# Tuning a nanobody against a bacterial sugar-binding domain protein

The target is a sugar-binding domain-containing protein from Gammaproteobacteria; the sequence here may be just one of its domains.

Target sequence: LLMSVFLFPQESATRRVKDINGIWRFKIDKNNEGRHQNWARGLTDTTDMAVPSSYNDIFTEKEHRDHCGDVWYETEVIIPKEWEDKDIFVRFGSVTHQATVWVNGTEVVSHVGGYLPFAGLLNGIVRFNDKNKIVVVVNNEL

Starting nanobody (VHH): DVQLQESGGGLVQAGGSLRLSCAASGSIRSLRAMGWWRQAPGKEREFVARIANDDNILLADSVKGRFTISIDSAENTLALQMNRLKPEDTAVYYCFAYRGGRYWGQGTQVTVSS

The predicted pose of the binder on its target:
């Protein structure tokens, strides 16, 4: 299960990219409660997780390694004010089966099918020169 | 150089409805994205809703199922239909638009009494 994330402004002639890979906050949704408990607005009691990575390959604990269902990731990014006049997307390169992405508590994109890149348009929901919270839930079930 | 003017605010009892409008200079269809933010007293502005050129709609979770955003091509306006209003919806509502930059209106007050 691999996840790579990029933010980029889009212009007709030039594309800029901010790579937001690295260490994200991570939580396994053991009781399938995350959507009902509004984890999209922020995670608590998290561990650190490398992005890109597969949580099945990294954890050695049986409960984490064998989990099937939702897992949640969270990070914060600062978007430069000079991007304000551009189209801004969050793009994911590879997520196995299903993903849903929230930015600042608002769902921006949901994807089913795996392997193909997908993106969500962020204009209108982001803050500039300030923190923006990105929350992603990934589900590895068929 | 987009000028935006909100209208439709006012006082309404909890459970009631209001329809906000935002008029834009020039054709509203030429705008990249339009939407609404709101600001309650003592709080930062917060996102409410956005519609993009391809009718890509985002709604804040706090308003899903209650608010609808749309473009009225005949009136050349952006509309926000607000139903089942709650006291916590009380705020100044600002229209925004994108075209070579982000533009804001002056705001319209919405007050929801219990």
């Amino acid at each position: 299960l691999l996840m790579s994330v990029f933010l980029f402004p889009q212009e007709s002639a030039t594309r800029r990219v901010k790579d937001i890979n690295g260490i994200w906050r991570f939580k396994i949704d053991k009781n399938n409660e995350g959507r009902h408990q509004n984890w999209a607005r922020g995670l608590t009691d998290t561990t650190d997780m490398a992005v890109p990575s597969s949580y099945n390959d990294i954890f050695t604990e049986k409960e984490h390694r064998d989990h099937c269902g939702d897992v949640w990731y969270e990070t914060e990014v600062i978007i430069p004010k000079e991007w304000e006049d551009k189209d801004i997307f969050v793009r994911f390169g590879s997520v196995t089966h299903q993903a849903t992405v929230w930015v600042n508590g608002t769902e921006v994109v949901s994807h089913v099918g795996g392997y193909l890149p997908f993106a969500g348009l962020l204009n209108g929901i982001v803050r500039f020169n300030d923190k923006n919270k990105i929350v992603v839930v990934v589900n590895n079930e068929l | 150089d987009v000028q935006l003017q909100e209208s439709g605010g006012g006082l309404v009892q909890a459970g009631g409805s209001l329809r906000l409008s935002c008029a834009a200079s020039g054709s509203i269809r030429s705008l990249r994205a339009m939407g609404w933010w709101r600001q309650a007293p003592g709080k930062e502005r917060e996102f409410v809703a956005r519609i993009a050129n391809d009718d890509n709609i985002l709604l804040a979770d706090s308003v899903k199922g209650r608010f609808t955003i749309s473009i009225d091509s005949a009136e050349n306006t952006l509309a926000l239909q607000m139903n089942r209003l709650k006291p916590e919806d009380t705020a100044v509502y600002y229209c925004f638009a994108y075209r070579g930059g982000r533009y804001w209106g002056q705001g319209t007050q919405v007050t929801v009494s219990s």

The site consists mostly of loops. It includes the target's Leu121 to Phe128 stretch, acidic Glu84, Asp85 and Asp87, and a strand carrying Thr106 and Glu107. Numbering runs sequentially along each chain and follows no antibody scheme. All structures and binding changes here are computed predictions, not observations.

Each round mutates the baseline, meaning the best design so far.

## Round 1: p.Ala33Val

Ala33, in the binder's CDR1, has no stable contact with the target. For the valine variant, we'd expect stronger binding than the starting design's.

Val33 rests against target Asn123, so its extra methyl groups probably bridge a small gap. Although binder Arg32 stops packing against target Asp87, the mutation joins the baseline.

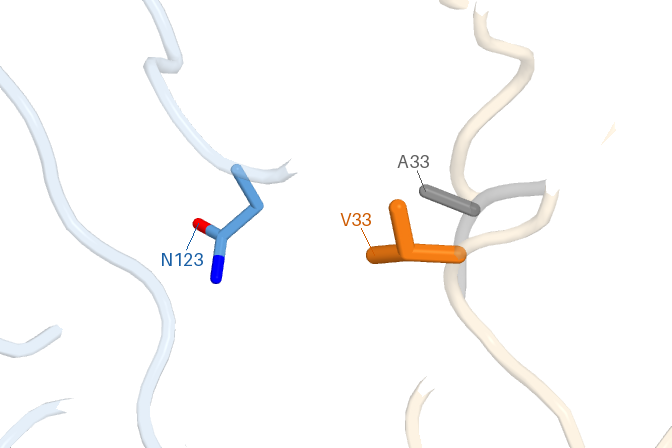
The p.Ala33Val mutation beside target Asn123, with the old side chain gray, the new one orange and the target blue. Throughout, dashed lines are the polar contacts of just the one model drawn; a bond that most other predictions lack is treated as absent in the text.

## Round 2: p.Leu31Phe

Leu31, also in CDR1, makes no lasting target contact. The predicted effect of phenylalanine is favorable for binding.

Phe31 doesn't engage the target either, but binder Arg32 regains its packing against Asp87, while binder Tyr98 loses a hydrogen bond to the target's Gly124 backbone. The ring may help indirectly by adjusting CDR1. It is carried forward.

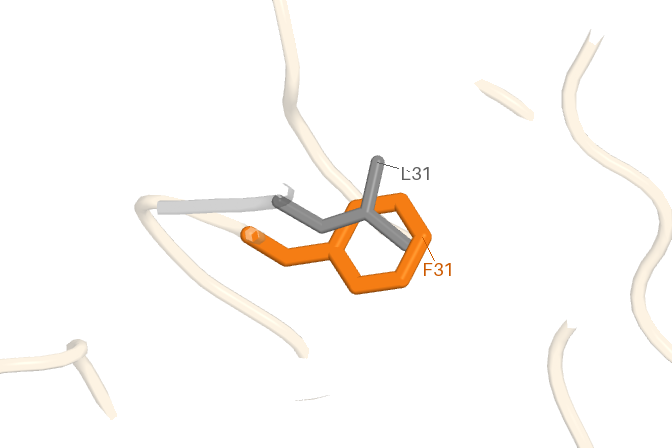
The p.Leu31Phe mutation, with no target residue near enough to draw.

## Round 3: p.Tyr98Ile

Tyr98 in CDR3 lies against target Asn123 and Gly124. Compared with the baseline, the binder carrying isoleucine shows a predicted loss of affinity.

Ile98 only grazes those residues and Glu84, suggesting that it lacks the ring's reach in this setting. Binder Arg32 and Trp37 also lose their packing against Asp87 and Arg127, respectively. Tyrosine stays.

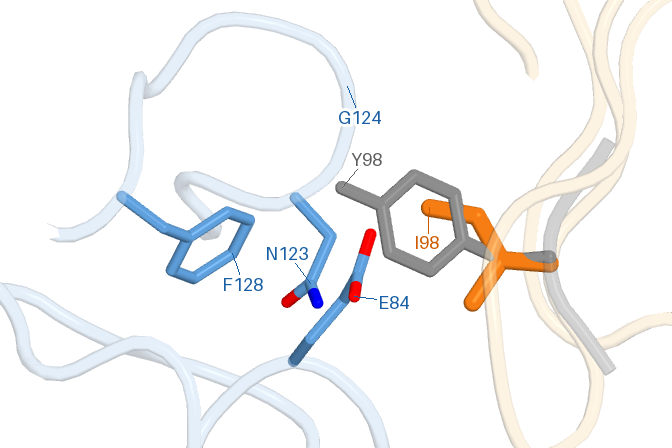
The p.Tyr98Ile mutation with target Glu84, Asn123, Gly124 and Phe128.

## Round 4: p.Tyr98Leu, p.Gly100Arg and p.Arg102Gly

In CDR3, Tyr98 meets target Asn123 and Gly124, Gly100 brushes Asp85, and Arg102 leans on Phe128 and Glu84, forming a salt bridge with the latter. We'd expect this variant to bind far more weakly than the baseline.

Leu98 packs against Glu84 and Asn123, Arg100 hardly reaches Asp85, and Gly102 offers only a backbone hydrogen bond to Glu84. Losing the salt bridge may matter, but the mutations' effects can't be separated. None is kept.

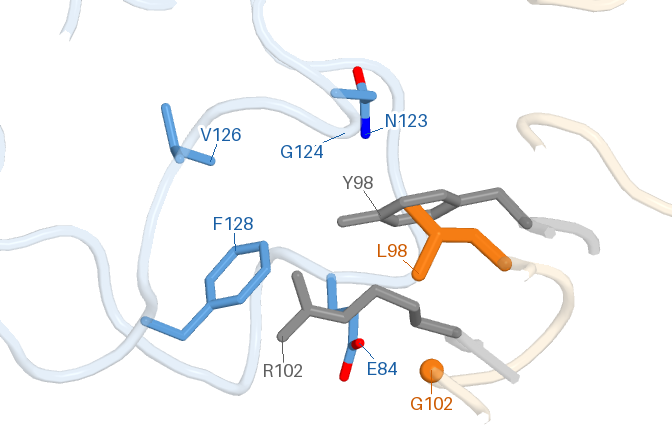
The p.Tyr98Leu and p.Arg102Gly mutations with target Glu84, Asn123, Gly124, Val126 and Phe128.

## Round 5: p.Arg29Ser

Arg29 in CDR1 has no regular partner on the target. The modelled effect of serine is unfavorable, so the baseline stands.

Ser29 finds no partner either, while binder Arg32 and Tyr98 gain hydrogen bonds to the target backbone. The contacts don't explain the loss.

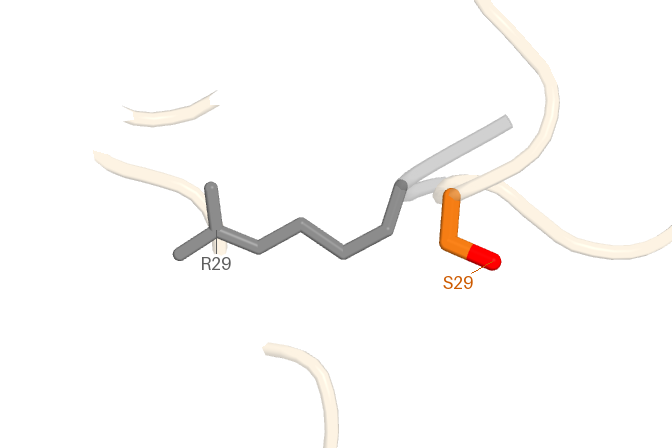
The p.Arg29Ser mutation, with no target residue in drawing range.

## Round 6: p.Arg32Pro

Arg32 in CDR1 packs against target Asp87 and forms a salt bridge with it. Relative to the baseline, the proline variant shows a large loss of predicted affinity.

Pro32 has no stable target contact. Removing the charge pair is a likely cause, and proline may also constrain the loop awkwardly. Arginine stays.

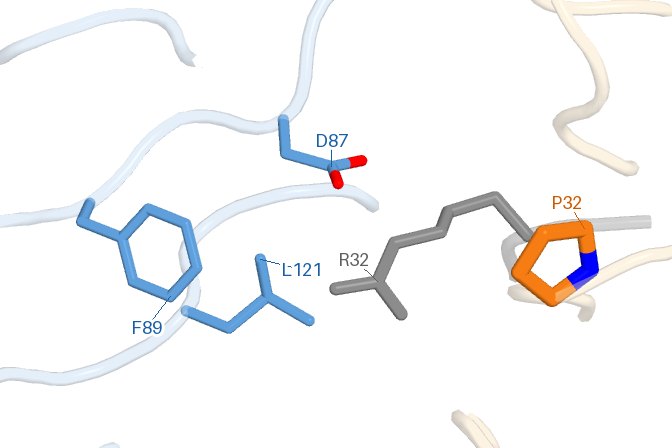
The p.Arg32Pro mutation with target Asp87, Phe89 and Leu121.

## Round 7: p.Ile28Val

Ile28 in CDR1 makes no persistent target contact. With valine, we'd expect binding about on par with the baseline's.

Val28 is similarly uninvolved, so trimming a carbon here probably matters little. The mutation isn't adopted.

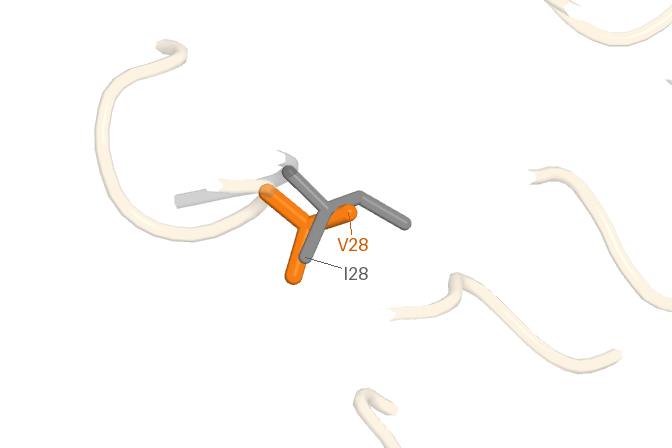
The p.Ile28Val mutation, with no target residue close enough to show.

## Round 8: p.Arg32Phe

An aromatic ring replaces the CDR1 arginine that pairs with target Asp87. The computed effect is strongly unfavorable.

No reliable bound arrangement emerges, so new contacts can't be read. A rigid, uncharged ring is presumably a poor partner for a carboxylate. The baseline is unchanged.

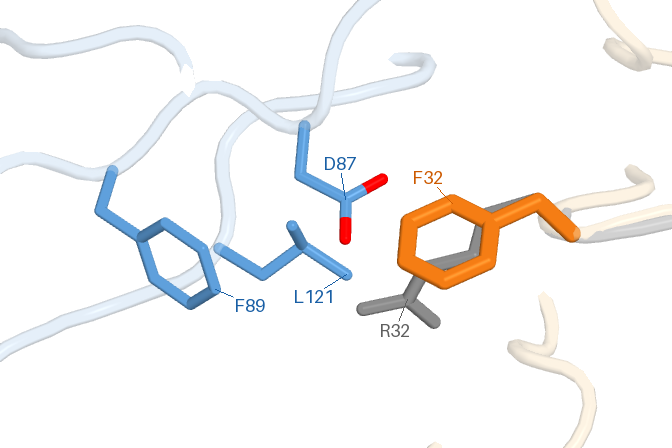
The p.Arg32Phe variant laid onto the baseline pose, with target Asp87, Phe89 and Leu121.

## Round 9: p.Arg32Asn

Here a short, neutral amide replaces the same salt-bridging arginine. Against the baseline, this binder shows a loss of modelled affinity.

Asn32 hydrogen-bonds to target Asp87, which apparently can't replace arginine's charge and packing. The mutation is dropped.

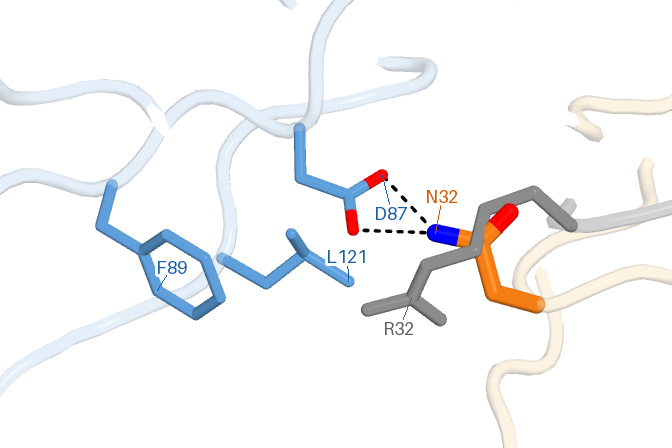
The p.Arg32Asn mutation with target Asp87, Phe89 and Leu121.

## Round 10: p.Tyr98Gln

Glutamine replaces the CDR3 ring that rests on target Asn123 and Gly124. We'd expect weaker binding than the baseline's.

Gln98 instead hydrogen-bonds to the backbone of target Glu84, and binder Arg102 loses its hold on Glu84 and Phe128. The new bond probably doesn't repay the lost packing and salt bridge. Tyrosine remains.

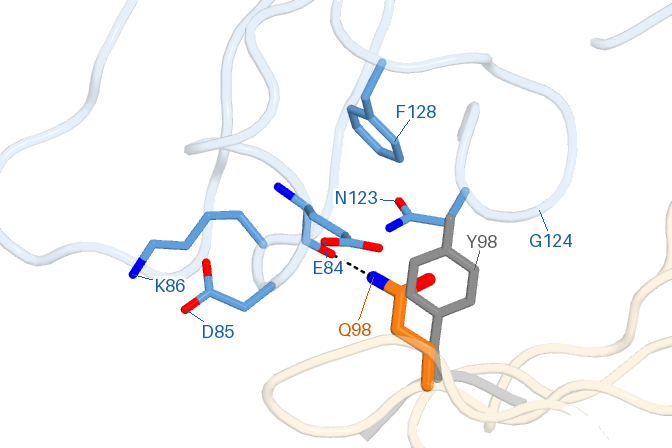
The p.Tyr98Gln mutation with target residues including Glu84, Asn123, Gly124 and Phe128.

## Round 11: p.Arg32Tyr

Tyrosine brings a hydroxyl-bearing ring to the position where Arg32 pairs with target Asp87. Its predicted effect is strongly unfavorable.

As with phenylalanine, the binder can't be placed with confidence, suggesting that a hydroxyl is no substitute for a flexible positive side chain. The baseline holds.

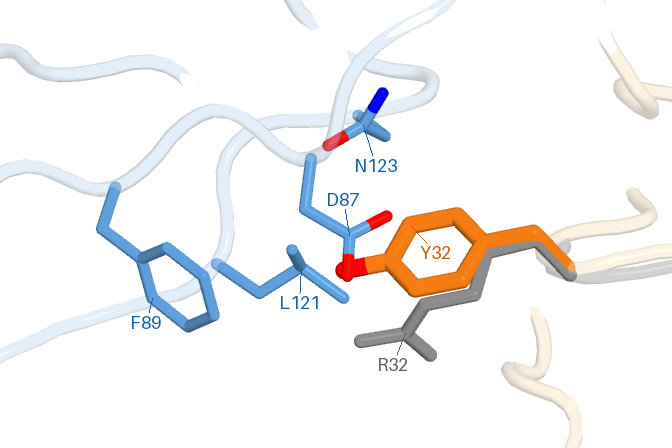
The p.Arg32Tyr variant overlaid on the baseline pose, with target Asp87, Phe89, Leu121 and Asn123.

## Round 12: p.Leu59Ile, p.Gly100Ile and p.Gly101Ala

Leu59 in CDR2 skims target Thr106, and both CDR3 glycines brush Asp85. Compared with the baseline, this combination shows a predicted loss of affinity.

Ile59 and Ile100 remain marginal contacts, Ala101 has no steady one, and binder Arg32 stops packing against Asp87. Replacing glycines may restrict CDR3, though no single mutation can be blamed. All are discarded.

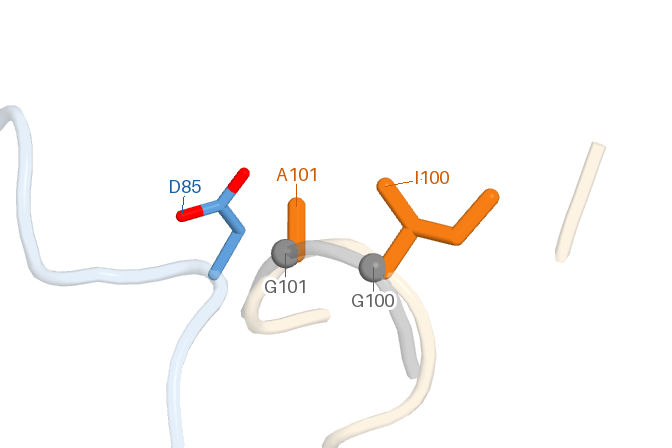
The p.Gly100Ile and p.Gly101Ala mutations with target Asp85.

## Round 13: p.Arg50Tyr

Arg50 in CDR2 hydrogen-bonds to the backbone of target Leu121 and Asn123 and lies against Leu121. For the tyrosine variant, we'd expect far weaker binding than the baseline's.

The complex has no dependable predicted geometry. Arginine can donate hydrogen bonds to several backbone carbonyls at once, which tyrosine probably can't reproduce. Arg50 is retained.

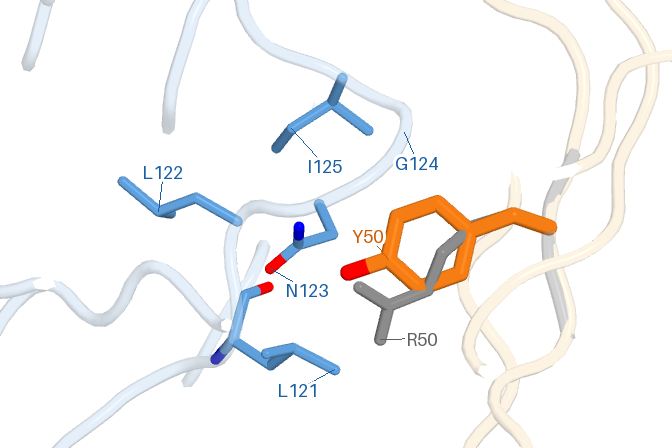
The p.Arg50Tyr variant laid onto the baseline pose, with target Leu121 through Ile125.

## Round 14: p.Arg29Ser, p.Leu58Ala and p.Tyr98Ile

Arg29 has no stable target contact, Leu58 in CDR2 sits against target Val108 and Ile125, and Tyr98 covers Asn123 and Gly124. Their replacement has a favorable computed effect, and this variant becomes the baseline.

Ser29 remains unengaged, Ala58 lightly touches Thr106, Glu107 and Ile125, and Ile98 packs against Asn123. Binder Arg50 gains packing against Ile125, and binder Asp61 forms a backbone-to-backbone hydrogen bond with Gly105. In exchange, binder Val33 and Arg102 lose their packing, and binder Glu44 approaches the target's like-charged Asp130.

A smaller residue at 58 may let the binder settle differently, but that mutation is never tested alone. The other two are each predicted to hurt singly, so the credit belongs to the combination.

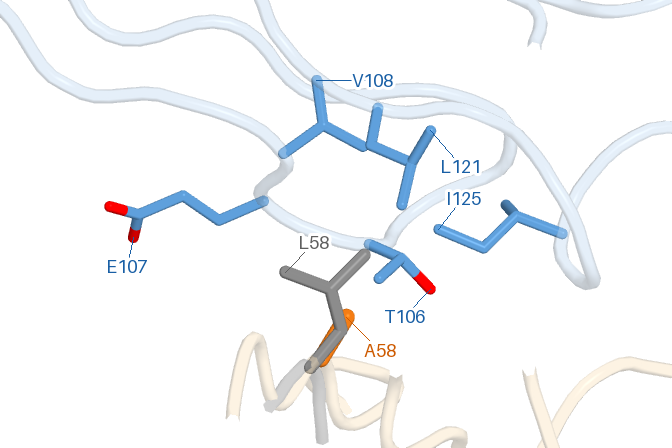
The p.Leu58Ala mutation with target Thr106, Glu107, Val108, Leu121 and Ile125.

## Round 15: p.Arg32Ser

Arg32 still packs and pairs with target Asp87. Compared with the new baseline, the serine variant shows a loss of predicted affinity.

Ser32 makes no lasting contact, probably because it is short and uncharged. Arginine stays.

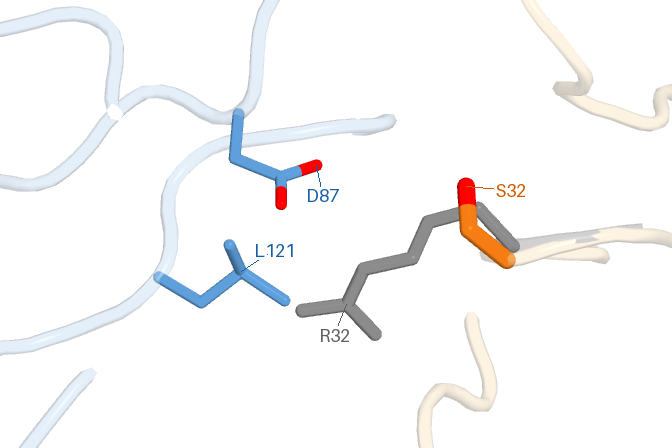
The p.Arg32Ser mutation with target Asp87 and Leu121.

## Round 16: p.Arg50His

Arg50 now rests on target Leu121 and Ile125 while hydrogen-bonding to the Leu121 and Asn123 backbone. With histidine, we'd expect much weaker binding than the baseline's.

No trustworthy placement results. Histidine, shorter and mostly neutral, likely can't span the same backbone groups. It isn't kept.

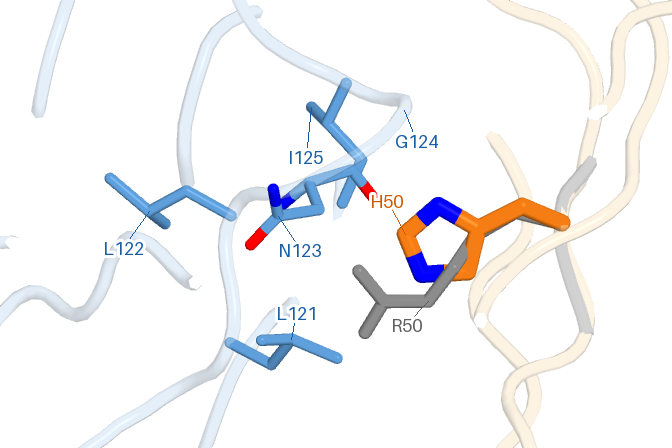
The p.Arg50His variant overlaid on the baseline pose, with target Leu121 through Ile125.

## Round 17: p.Phe96Asn

Phe96 in CDR3 lies against target Gly124. The predicted effect of asparagine is strongly unfavorable.

Asn96 has no stable target contact. Binder Val33 regains packing against Asn123, but Arg32 and Trp37 lose theirs against Asp87 and Arg127. Glycine leaves the backbone exposed, and a broad ring probably covers it better than a small amide. Phenylalanine remains.

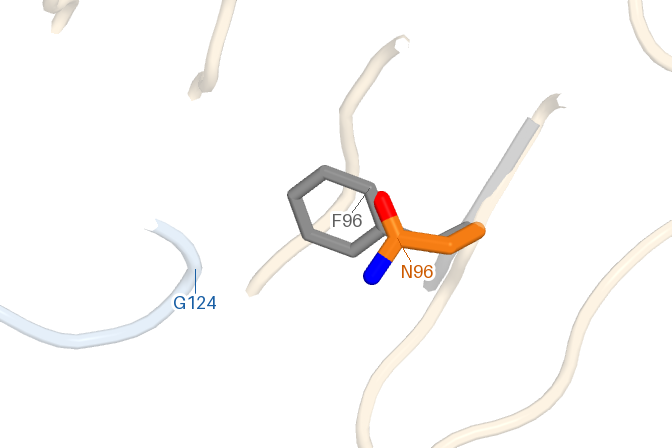
The p.Phe96Asn mutation with target Gly124.

## Round 18: p.Arg50Met

Methionine replaces the CDR2 arginine that grips target Leu121, Asn123 and Ile125. Relative to the baseline, this binder shows a large loss of computed affinity.

Its position on the target is uncertain. Methionine is long and flexible, but its side chain donates no hydrogen bonds, suggesting that arginine's charged tip matters. The mutation is dropped.

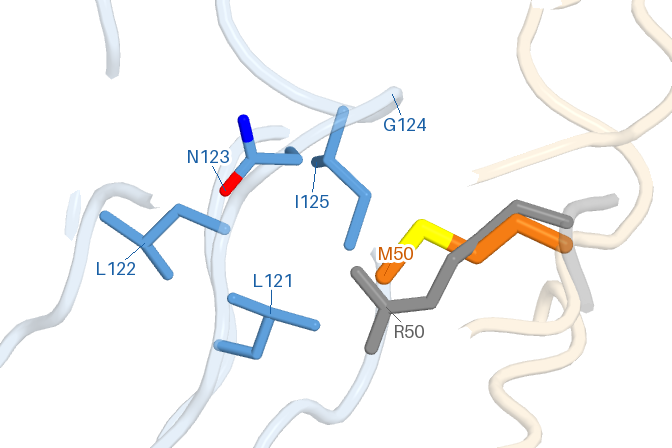
The p.Arg50Met mutation with target Leu121 through Ile125.

## The resulting design

The best design comes from round 14 and carries p.Arg29Ser, p.Leu31Phe, p.Ala33Val, p.Leu58Ala and p.Tyr98Ile. It is predicted to bind far better than the start, with moderate confidence in the modelled interface.

Final sequence: DVQLQESGGGLVQAGGSLRLSCAASGSISSFRVMGWWRQAPGKEREFVARIANDDNIALADSVKGRFTISIDSAENTLALQMNRLKPEDTAVYYCFAIRGGRYWGQGTQVTVSS

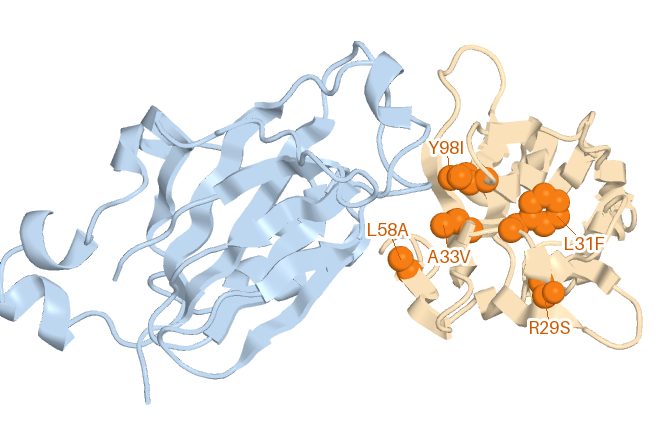
The final complex, with the target pale blue, the binder pale orange and the mutated side chains as orange spheres.

## What this target wants

The predictions favor arginine at binder position 32, pairing with target Asp87, and at 50, bonding to the Leu121 and Asn123 backbone. They also favor phenylalanine at 96 against Gly124, although only asparagine is tried in its place.

The binder's framework supplies further modelled contacts, untested by mutation. Aromatic Trp37 and Phe47 meet the target around Gly124 and Ile125, Glu44 and Lys64 form salt bridges with target Arg127 and Glu107, and Asp61 hydrogen-bonds to target Trp102 and Gly105.

Around this core, the predictions favor Val33 and Phe31, with Ser29, Ala58 and Ile98 taken as a set. They argue against uncharged replacements for either key arginine, a small polar residue at 96, and exchanging Tyr98 for isoleucine or glutamine on its own.